Side-chain changes in a minibinder against a MaoC-like domain-containing protein

The starting design was a 94-residue minibinder, modelled with its first and third helices against strands and loops of a MaoC-like domain-containing protein from Hyphomicrobiales.

Target sequence: MDEPFGVTLEGLNVSRLFPVTAENVSDFVRLSGDDYEAHTDPDFMARSSFGRLIAHGALLVGYMSAVGTMAIRAAQARGNRDVPVSLGYDRLRFVAPVFFGDTVTASYTIKSVDEARRRSLADVAVVNQHGVTVAVAEHVMKWMNTDAKEG

Starting binder: SEAEKAAQLMDEFQKIQKEFYADLKKAGFIPEDGWNKKNRKILDKGLKKLKKRLEAAADAKGMGDDLPDDVIDLVVRRQYRTQKRKAEEAKAAQ

Backbone model:
Amino acid sequence: MDEPFGVTLEGLNVSRLFPVTAENVSDFVRLSGDDYEAHTDPDFMARSSFGRLIAHGALLVGYMSAVGTMAIRAAQARGNRDVPVSLGYDRLRFVAPVFFGDTVTASYTIKSVDEARRRSLADVAVVNQHGVTVAVAEHVMKWMNTDAKEG
Amino acid sequence: SEAEKAAQLMDEFQKIQKEFYADLKKAGFIPEDGWNKKNRKILDKGLKKLKKRLEAAADAKGMGDDLPDDVIDLVVRRQYRTQKRKAEEAKAAQ
Repeated sequence: MDEPFGVTLEGLNVSRLFPVTAENVSDFVRLSGDDYEAHTDPDFMARSSFGRLIAHGALLVGYMSAVGTMAIRAAQARGNRDVPVSLGYDRLRFVAPVFFGDTVTASYTIKSVDEARRRSLADVAVVNQHGVTVAVAEHVMKWMNTDAKEG
Repeated sequence: SEAEKAAQLMDEFQKIQKEFYADLKKAGFIPEDGWNKKNRKILDKGLKKLKKRLEAAADAKGMGDDLPDDVIDLVVRRQYRTQKRKAEEAKAAQ
């Protein structure tokens, strides 16, 4: 009898610090094609309420994805052999700006496990160096059993 | 004008969260005392105020549907976890 898959997920709480540099945002502009003036044009932003260039909200979702991988690694270290599949983010919102030069911490905290559906729900948040939460979401991960025909 | 309202709301959310930290300290939240009944009571009261202020700010800008209560709850829950961790870590460092 195999143990319930949820055992390897219990209490998982991981985080990672990400500097938000001008170079990183420039790379994301090139990678994504999202060259909107909020991320690229200092004169445009000087006239805005923000006053300064801001990072893409989507860049922060990339950091959420990176900490999701950390959670996968933690589960694997506990013996999880499932193939994880990200199903998406619910209630994703960007609630405060991230400026060039900020340092943010992304965190991934398992909130619940649905054994029957083999899903985990995690609270995901990004917090800046001042303790301000800048982005939130709930992440849904599906844990595919490796004993099935497909991995 | 709508873009100005959104930017103003994001700036206001940042200010409200920074004021939340100052309010906790003023109310006597002392992380070095650990995760005890006094700190928990102060935090619970502060989190209720934080939630109400974030909701009121969104409503004042006409953005309550864009930043609904269940999203604001995620922000508040993140702050709960942050403060609890600070108290536990500060006590362990003694």

On binder helix 1, Ala7, Met10 and Phe13 covered a hydrophobic target patch around Phe50, Val95 and Pro97, while Gln14, Gln17, Lys18 and Tyr21 followed the target loop from His130 to Thr133. Binder loop residues Asp66 and Leu67 met target Arg93. Helix 3 placed Leu74 and Val75 against target Val136, with salt bridges on either side.

All structures and binding changes here come from computational prediction, not measurement. Each step was compared with the baseline, meaning the best design up to that point.

1. When p.Leu67Ile was introduced into the starting design, predicted binding improved. Leucine in this loop had touched target Arg93, and isoleucine reached target Val95 as well. Its branched shape may have fitted better, although binder Val75 lost contact with Val95 and binder Arg78 lost a hydrogen bond to target Ser107. The mutation was carried forward.

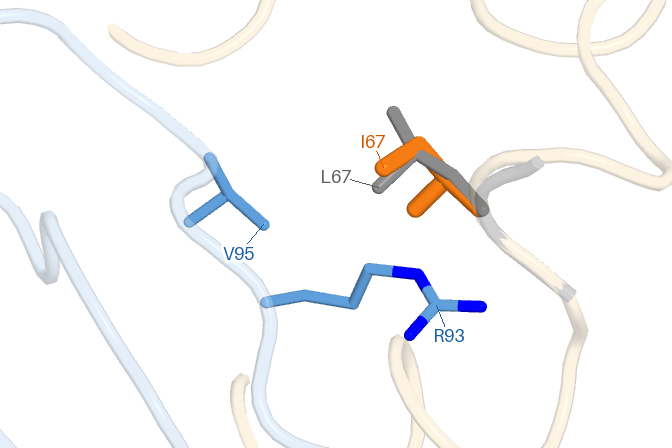
The p.Leu67Ile site, with the old side chain in gray, the new one in orange, and target Arg93 and Val95 in blue. Here and below, any dashes link polar atoms that lie close in one sampled model; only those that persist from model to model count as bonds in the text.

2. The p.Val71Thr variant was predicted to bind less tightly than the baseline. This helix 3 position still touched target Arg93, but binder Ile67 no longer did. Threonine replaces a valine methyl with a hydroxyl, which probably suited the nonpolar stem of the arginine less well. Valine stayed.

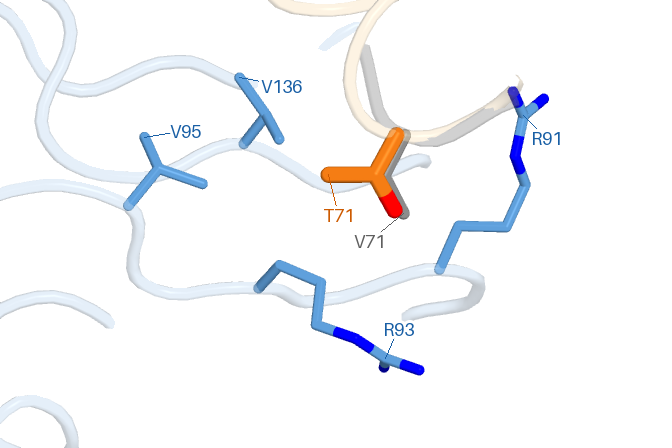
Binder p.Val71Thr among target Arg91, Arg93, Val95 and Val136.

3. As for p.Asp70Glu, the modelled binder ended up binding about as well as before. On helix 3, aspartate had made a salt bridge and a backbone hydrogen bond with target Arg91. The longer glutamate merely rested against it, suggesting that those bonds were not decisive. The baseline was unchanged.

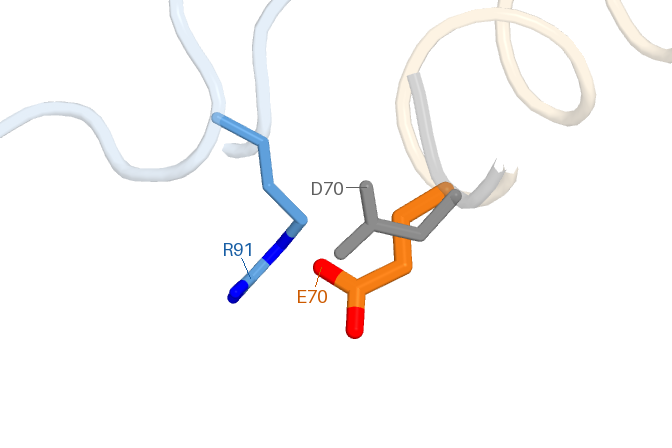
Binder p.Asp70Glu beside target Arg91.

4. With p.Lys18Thr introduced into helix 1, computed binding was essentially unchanged. Lysine had lain against target His130 and Val132, whereas the shorter threonine only grazed Val132. The extra reach apparently contributed little, and the mutation was not kept.

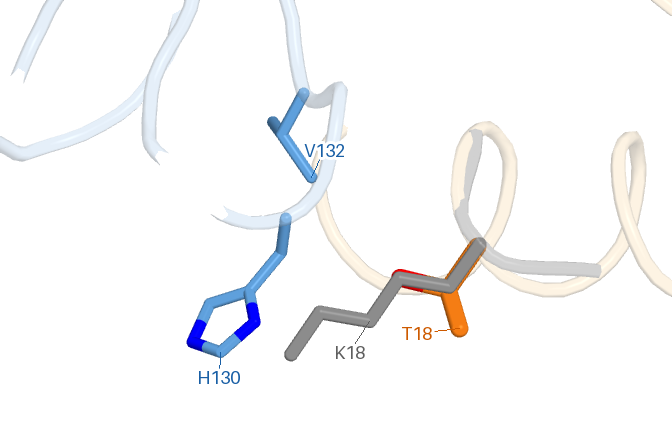
Binder p.Lys18Thr with target His130 and Val132.

5. The p.Gln14Arg variant was expected to bind about as tightly as the baseline. Arginine preserved this helix 1 position's contact with target Val132 and extended to Pro97, while binder Lys18 lost touch with target His130. Gain and loss may have cancelled, and glutamine remained.

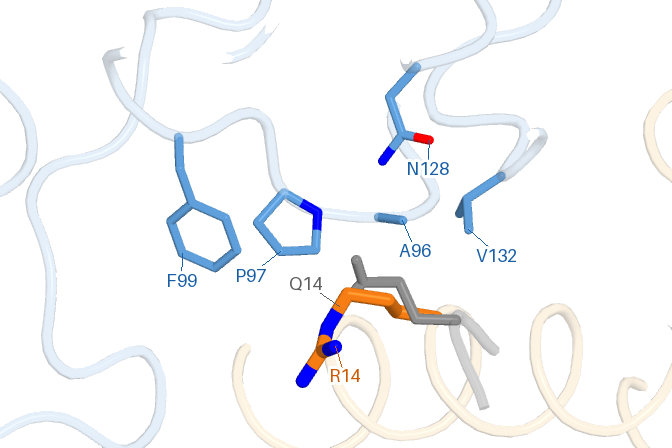
Binder p.Gln14Arg near target Pro97, Phe99 and Val132.

6. For p.Arg78Asn, predicted binding ended up much as before. Arginine had stretched from helix 3 across target strand residues Ala125 and Val127, and asparagine reached only Ala125. A long, positive side chain therefore seemed unnecessary here, though the mutation was not adopted.

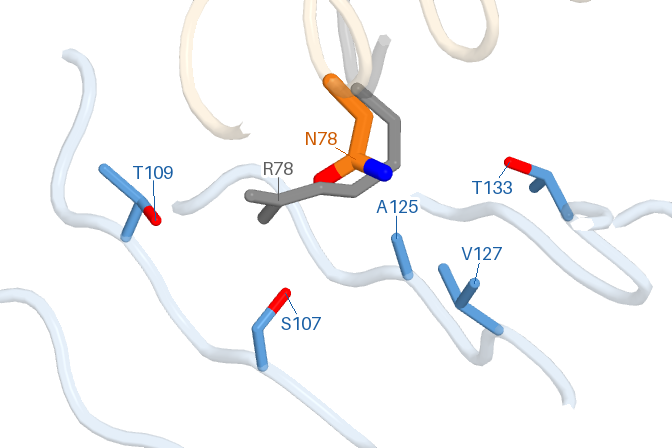
Binder p.Arg78Asn facing target Ala125, Val127 and Thr133.

7. When p.Pro31Lys was introduced, modelled binding was left essentially unchanged. Neither residue made a persistent target contact from this binder loop, which plausibly explains why added charge and backbone freedom mattered so little. Proline was retained.

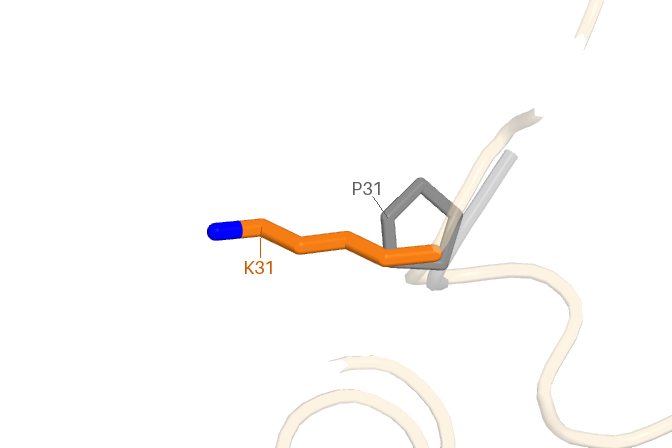
Binder p.Pro31Lys, with no target residue near enough to draw.

8. The complex with the p.Leu74Gln variant was predicted to be weaker than the baseline's. From helix 3, leucine had contacted target Arg91, Val136, Ala137 and Glu138. Glutamine touched target Asp123 and Val136 and hydrogen-bonded to the backbone of Val124 and Ala137, while binder Ile67 and Val75 lost contacts. The new bonds probably did not repay the cost of burying a polar amide, and leucine stayed.

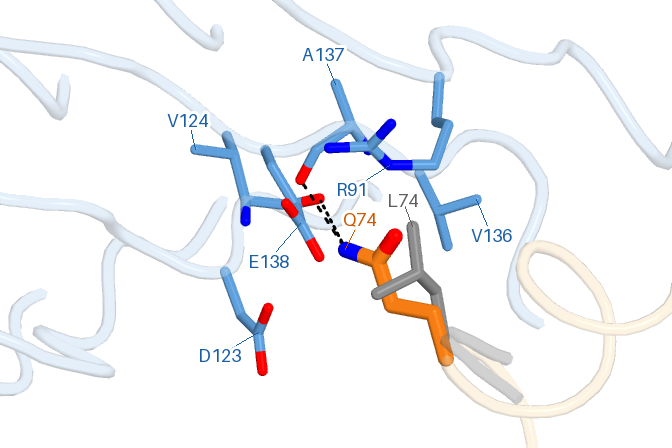
Binder p.Leu74Gln with target Arg91, Asp123, Val124, Val136, Ala137 and Glu138.

9. As for p.Arg77Lys, computed binding came out about the same. Arginine on helix 3 had formed salt bridges with target Asp123 and Glu138. Lysine kept the Asp123 bridge and remained near target Lys111, but was no longer close to target Arg91. Reduced repulsion may have offset the lost bridge. The baseline stood.

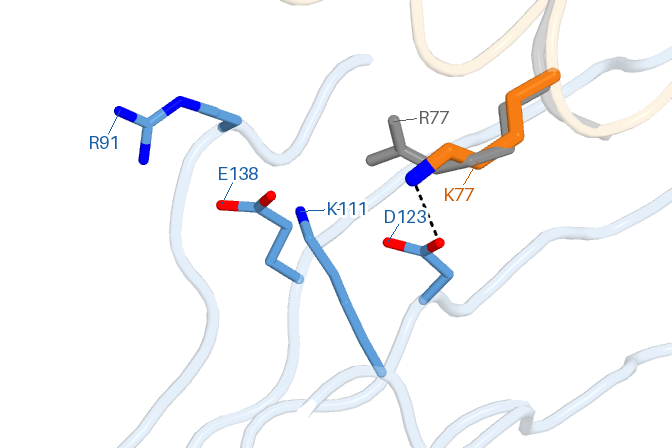
Binder p.Arg77Lys amid target Arg91, Lys111, Asp123 and Glu138.

10. Introducing p.Asp11Leu into the baseline improved predicted binding. Aspartate on helix 1 had only brushed target Ser49, Phe50 and Pro97. Leucine settled against Ser49 and Phe50, and binder Glu4 gained a hydrogen bond to Ser49. A hydrocarbon side chain was probably a better neighbor for the aromatic ring than a carboxylate, which prefers water. Leu11 joined Ile67 in the baseline.

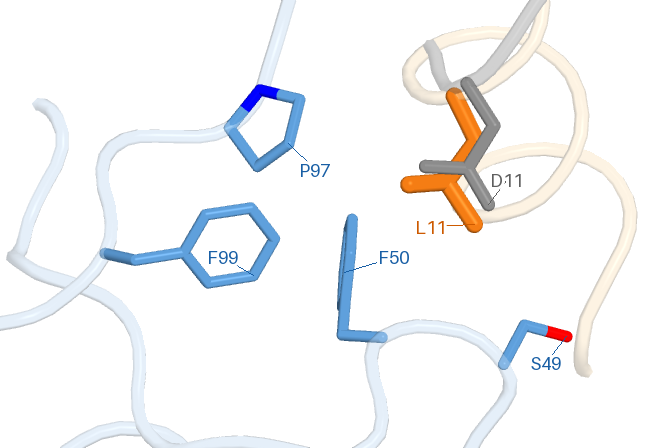
Binder p.Asp11Leu beside target Ser49, Phe50, Pro97 and Phe99.

11. The p.Val75Tyr variant was predicted to bind far less tightly than the baseline. Valine had sat against target Thr133 and Val136, and tyrosine kept only Thr133. Among other changes, binder Arg77 lost its salt bridge to target Asp123, and binder Arg78 left target Val127. The ring was probably too bulky for this site and disturbed the seating of helix 3. It was discarded.

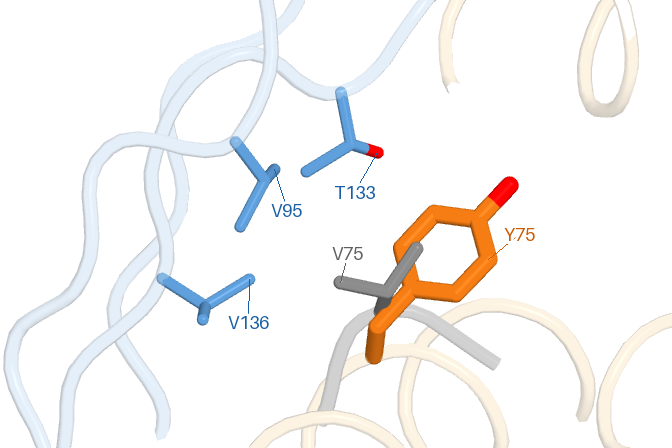
Binder p.Val75Tyr with target Val95, Thr133 and Val136.

12. As for p.Asp70Glu, now tried alongside Leu11, modelled binding again ended up about the same. Glutamate touched target Arg91 without aspartate's salt bridge or backbone hydrogen bond. As also happened in step 3, binder Ile67 lost contact with target Val95, so that contact alone seems unlikely to explain step 1. Aspartate remained.

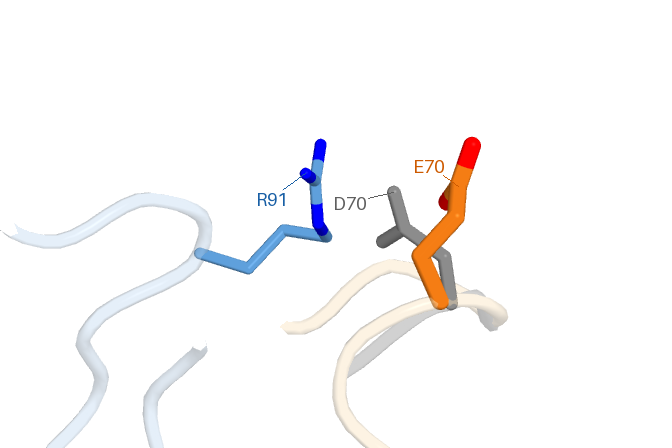
Binder p.Asp70Glu and target Arg91 in the Leu11 background.

13. When p.Ala7Asp was introduced into helix 1, predicted binding hardly moved. Aspartate touched target Phe50 as alanine had, although binder Glu4 lost its hydrogen bond to target Ser49. The contacts do not explain why a charge was tolerated here. Alanine was kept.

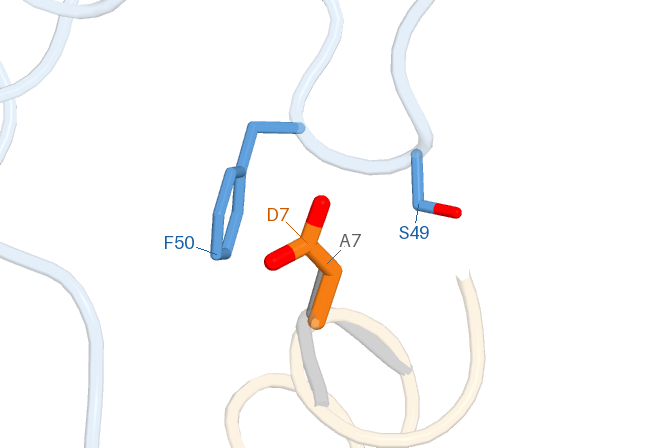
Binder p.Ala7Asp next to target Ser49 and Phe50.

14. The p.Tyr21Lys variant was computed to bind about as tightly as the baseline. Tyrosine on helix 1 had leaned on target Gly131 and hydrogen-bonded to its backbone. Lysine bonded to the backbone of target His130 instead, perhaps a fair exchange along the same loop. It was not carried forward.

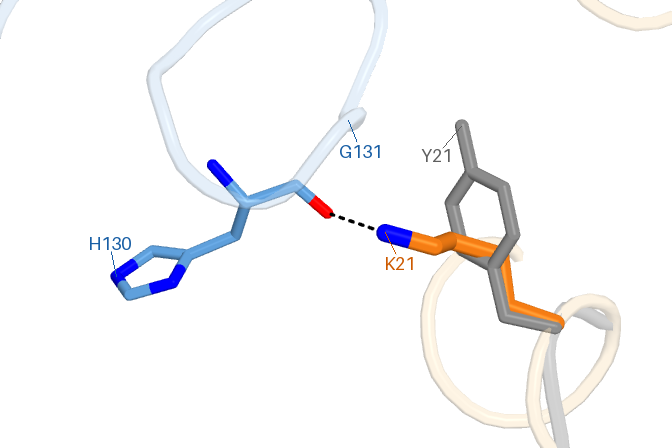
Binder p.Tyr21Lys at target His130 and Gly131.

15. With p.Arg81Asn, the binder was expected to bind about as well as before. Arginine on helix 3 had touched target Thr109 and formed a salt bridge with Asp123, whereas asparagine made no lasting contact. Its neighbors may have compensated, since binder Arg77 now touched target Lys111 and binder Arg78 hydrogen-bonded to target Thr133. Arg81 stayed.

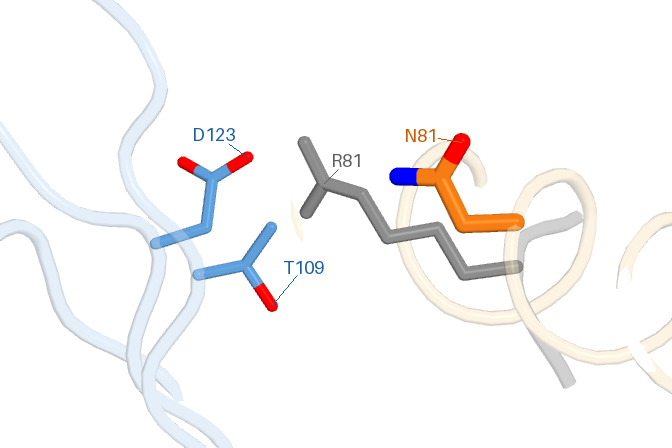
Binder p.Arg81Asn opposite target Thr109 and Asp123.

16. Putting p.Glu4Asp into the baseline left modelled binding essentially unchanged. Both acids hydrogen-bonded to target Ser49 from the beginning of helix 1, so either length appeared adequate. Glutamate was retained.

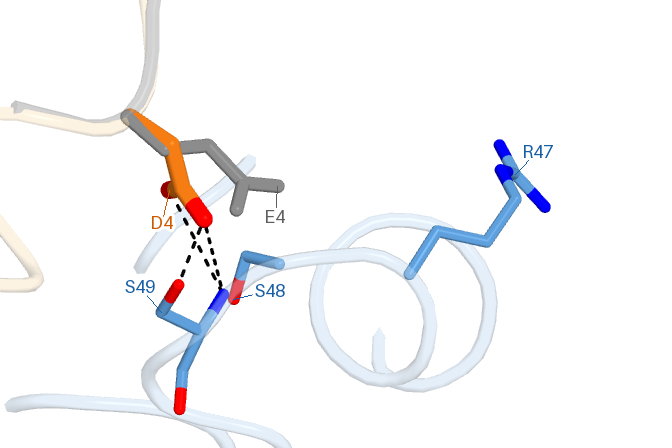
Binder p.Glu4Asp near target Arg47, Ser48 and Ser49.

17. The complex with the p.Leu74Ala variant was predicted to be about as tight as the baseline's. Of leucine's target partners, alanine kept only Val136, and binder Ile67 lost its contacts with target Arg93 and Val95. Ile67 had lost the same contacts in step 8, which suggests that glutamine's polarity was the larger problem there. Leucine remained in the baseline.

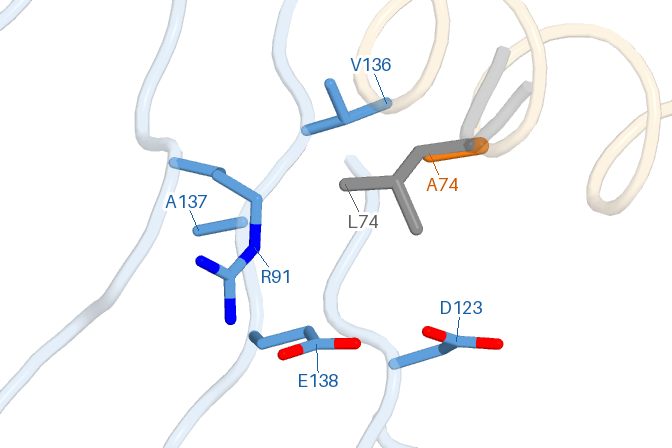
Binder p.Leu74Ala with target Arg91, Val136, Ala137 and Glu138.

18. As for p.Arg78Ser, the binder ended up with better predicted binding. Arginine had lain across target Ala125, Val127 and Thr133, while serine touched only Thr133 and hydrogen-bonded to it. Binder Gln79 also gained a hydrogen bond to Thr133, and binder Val75 replaced Ile67 against target Val95. Since asparagine had brought no gain, the very small hydroxyl side chain may have been what let helix 3 settle more favorably. The mutation was kept.

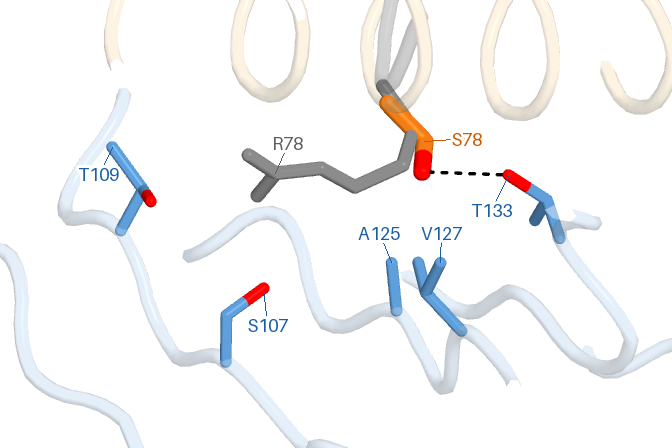
Binder p.Arg78Ser facing target Ala125, Val127 and Thr133.

The best design overall combined p.Asp11Leu, p.Leu67Ile and p.Arg78Ser. It ranked far above the start in predicted binding, and its interface was modelled with confidence.

Final binder: SEAEKAAQLMLEFQKIQKEFYADLKKAGFIPEDGWNKKNRKILDKGLKKLKKRLEAAADAKGMGDDIPDDVIDLVVRSQYRTQKRKAEEAKAAQ

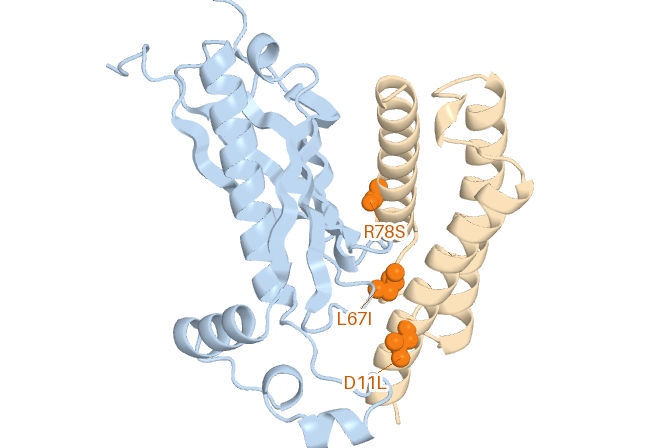
The whole final complex, with the target in pale blue, the binder in pale orange, and side chains that differ from the start as orange spheres.

For this target, the predictions favored nonpolar contacts bordered by polar ones. On helix 1, that meant leucine at position 11 against target Phe50. Binder Met10 and Phe13 covered the same hydrophobic patch and Gln17 bonded to the backbone of target Thr133, although these were never varied. Beside target Arg93, the models preferred branched hydrocarbons, with isoleucine at binder position 67 and valine at 71. Further along helix 3, they favored a nonpolar residue at 74, compact valine at 75, and serine at 78, hydrogen-bonding with Gln79 to target Thr133.

Individual changes at binder positions 4, 7, 14, 18, 21, 31, 70, 77 and 81 made little predicted difference, even when a salt bridge disappeared. The changes the predictions argued against were a polar side chain at 71 or 74 and, above all, a bulky ring at 75.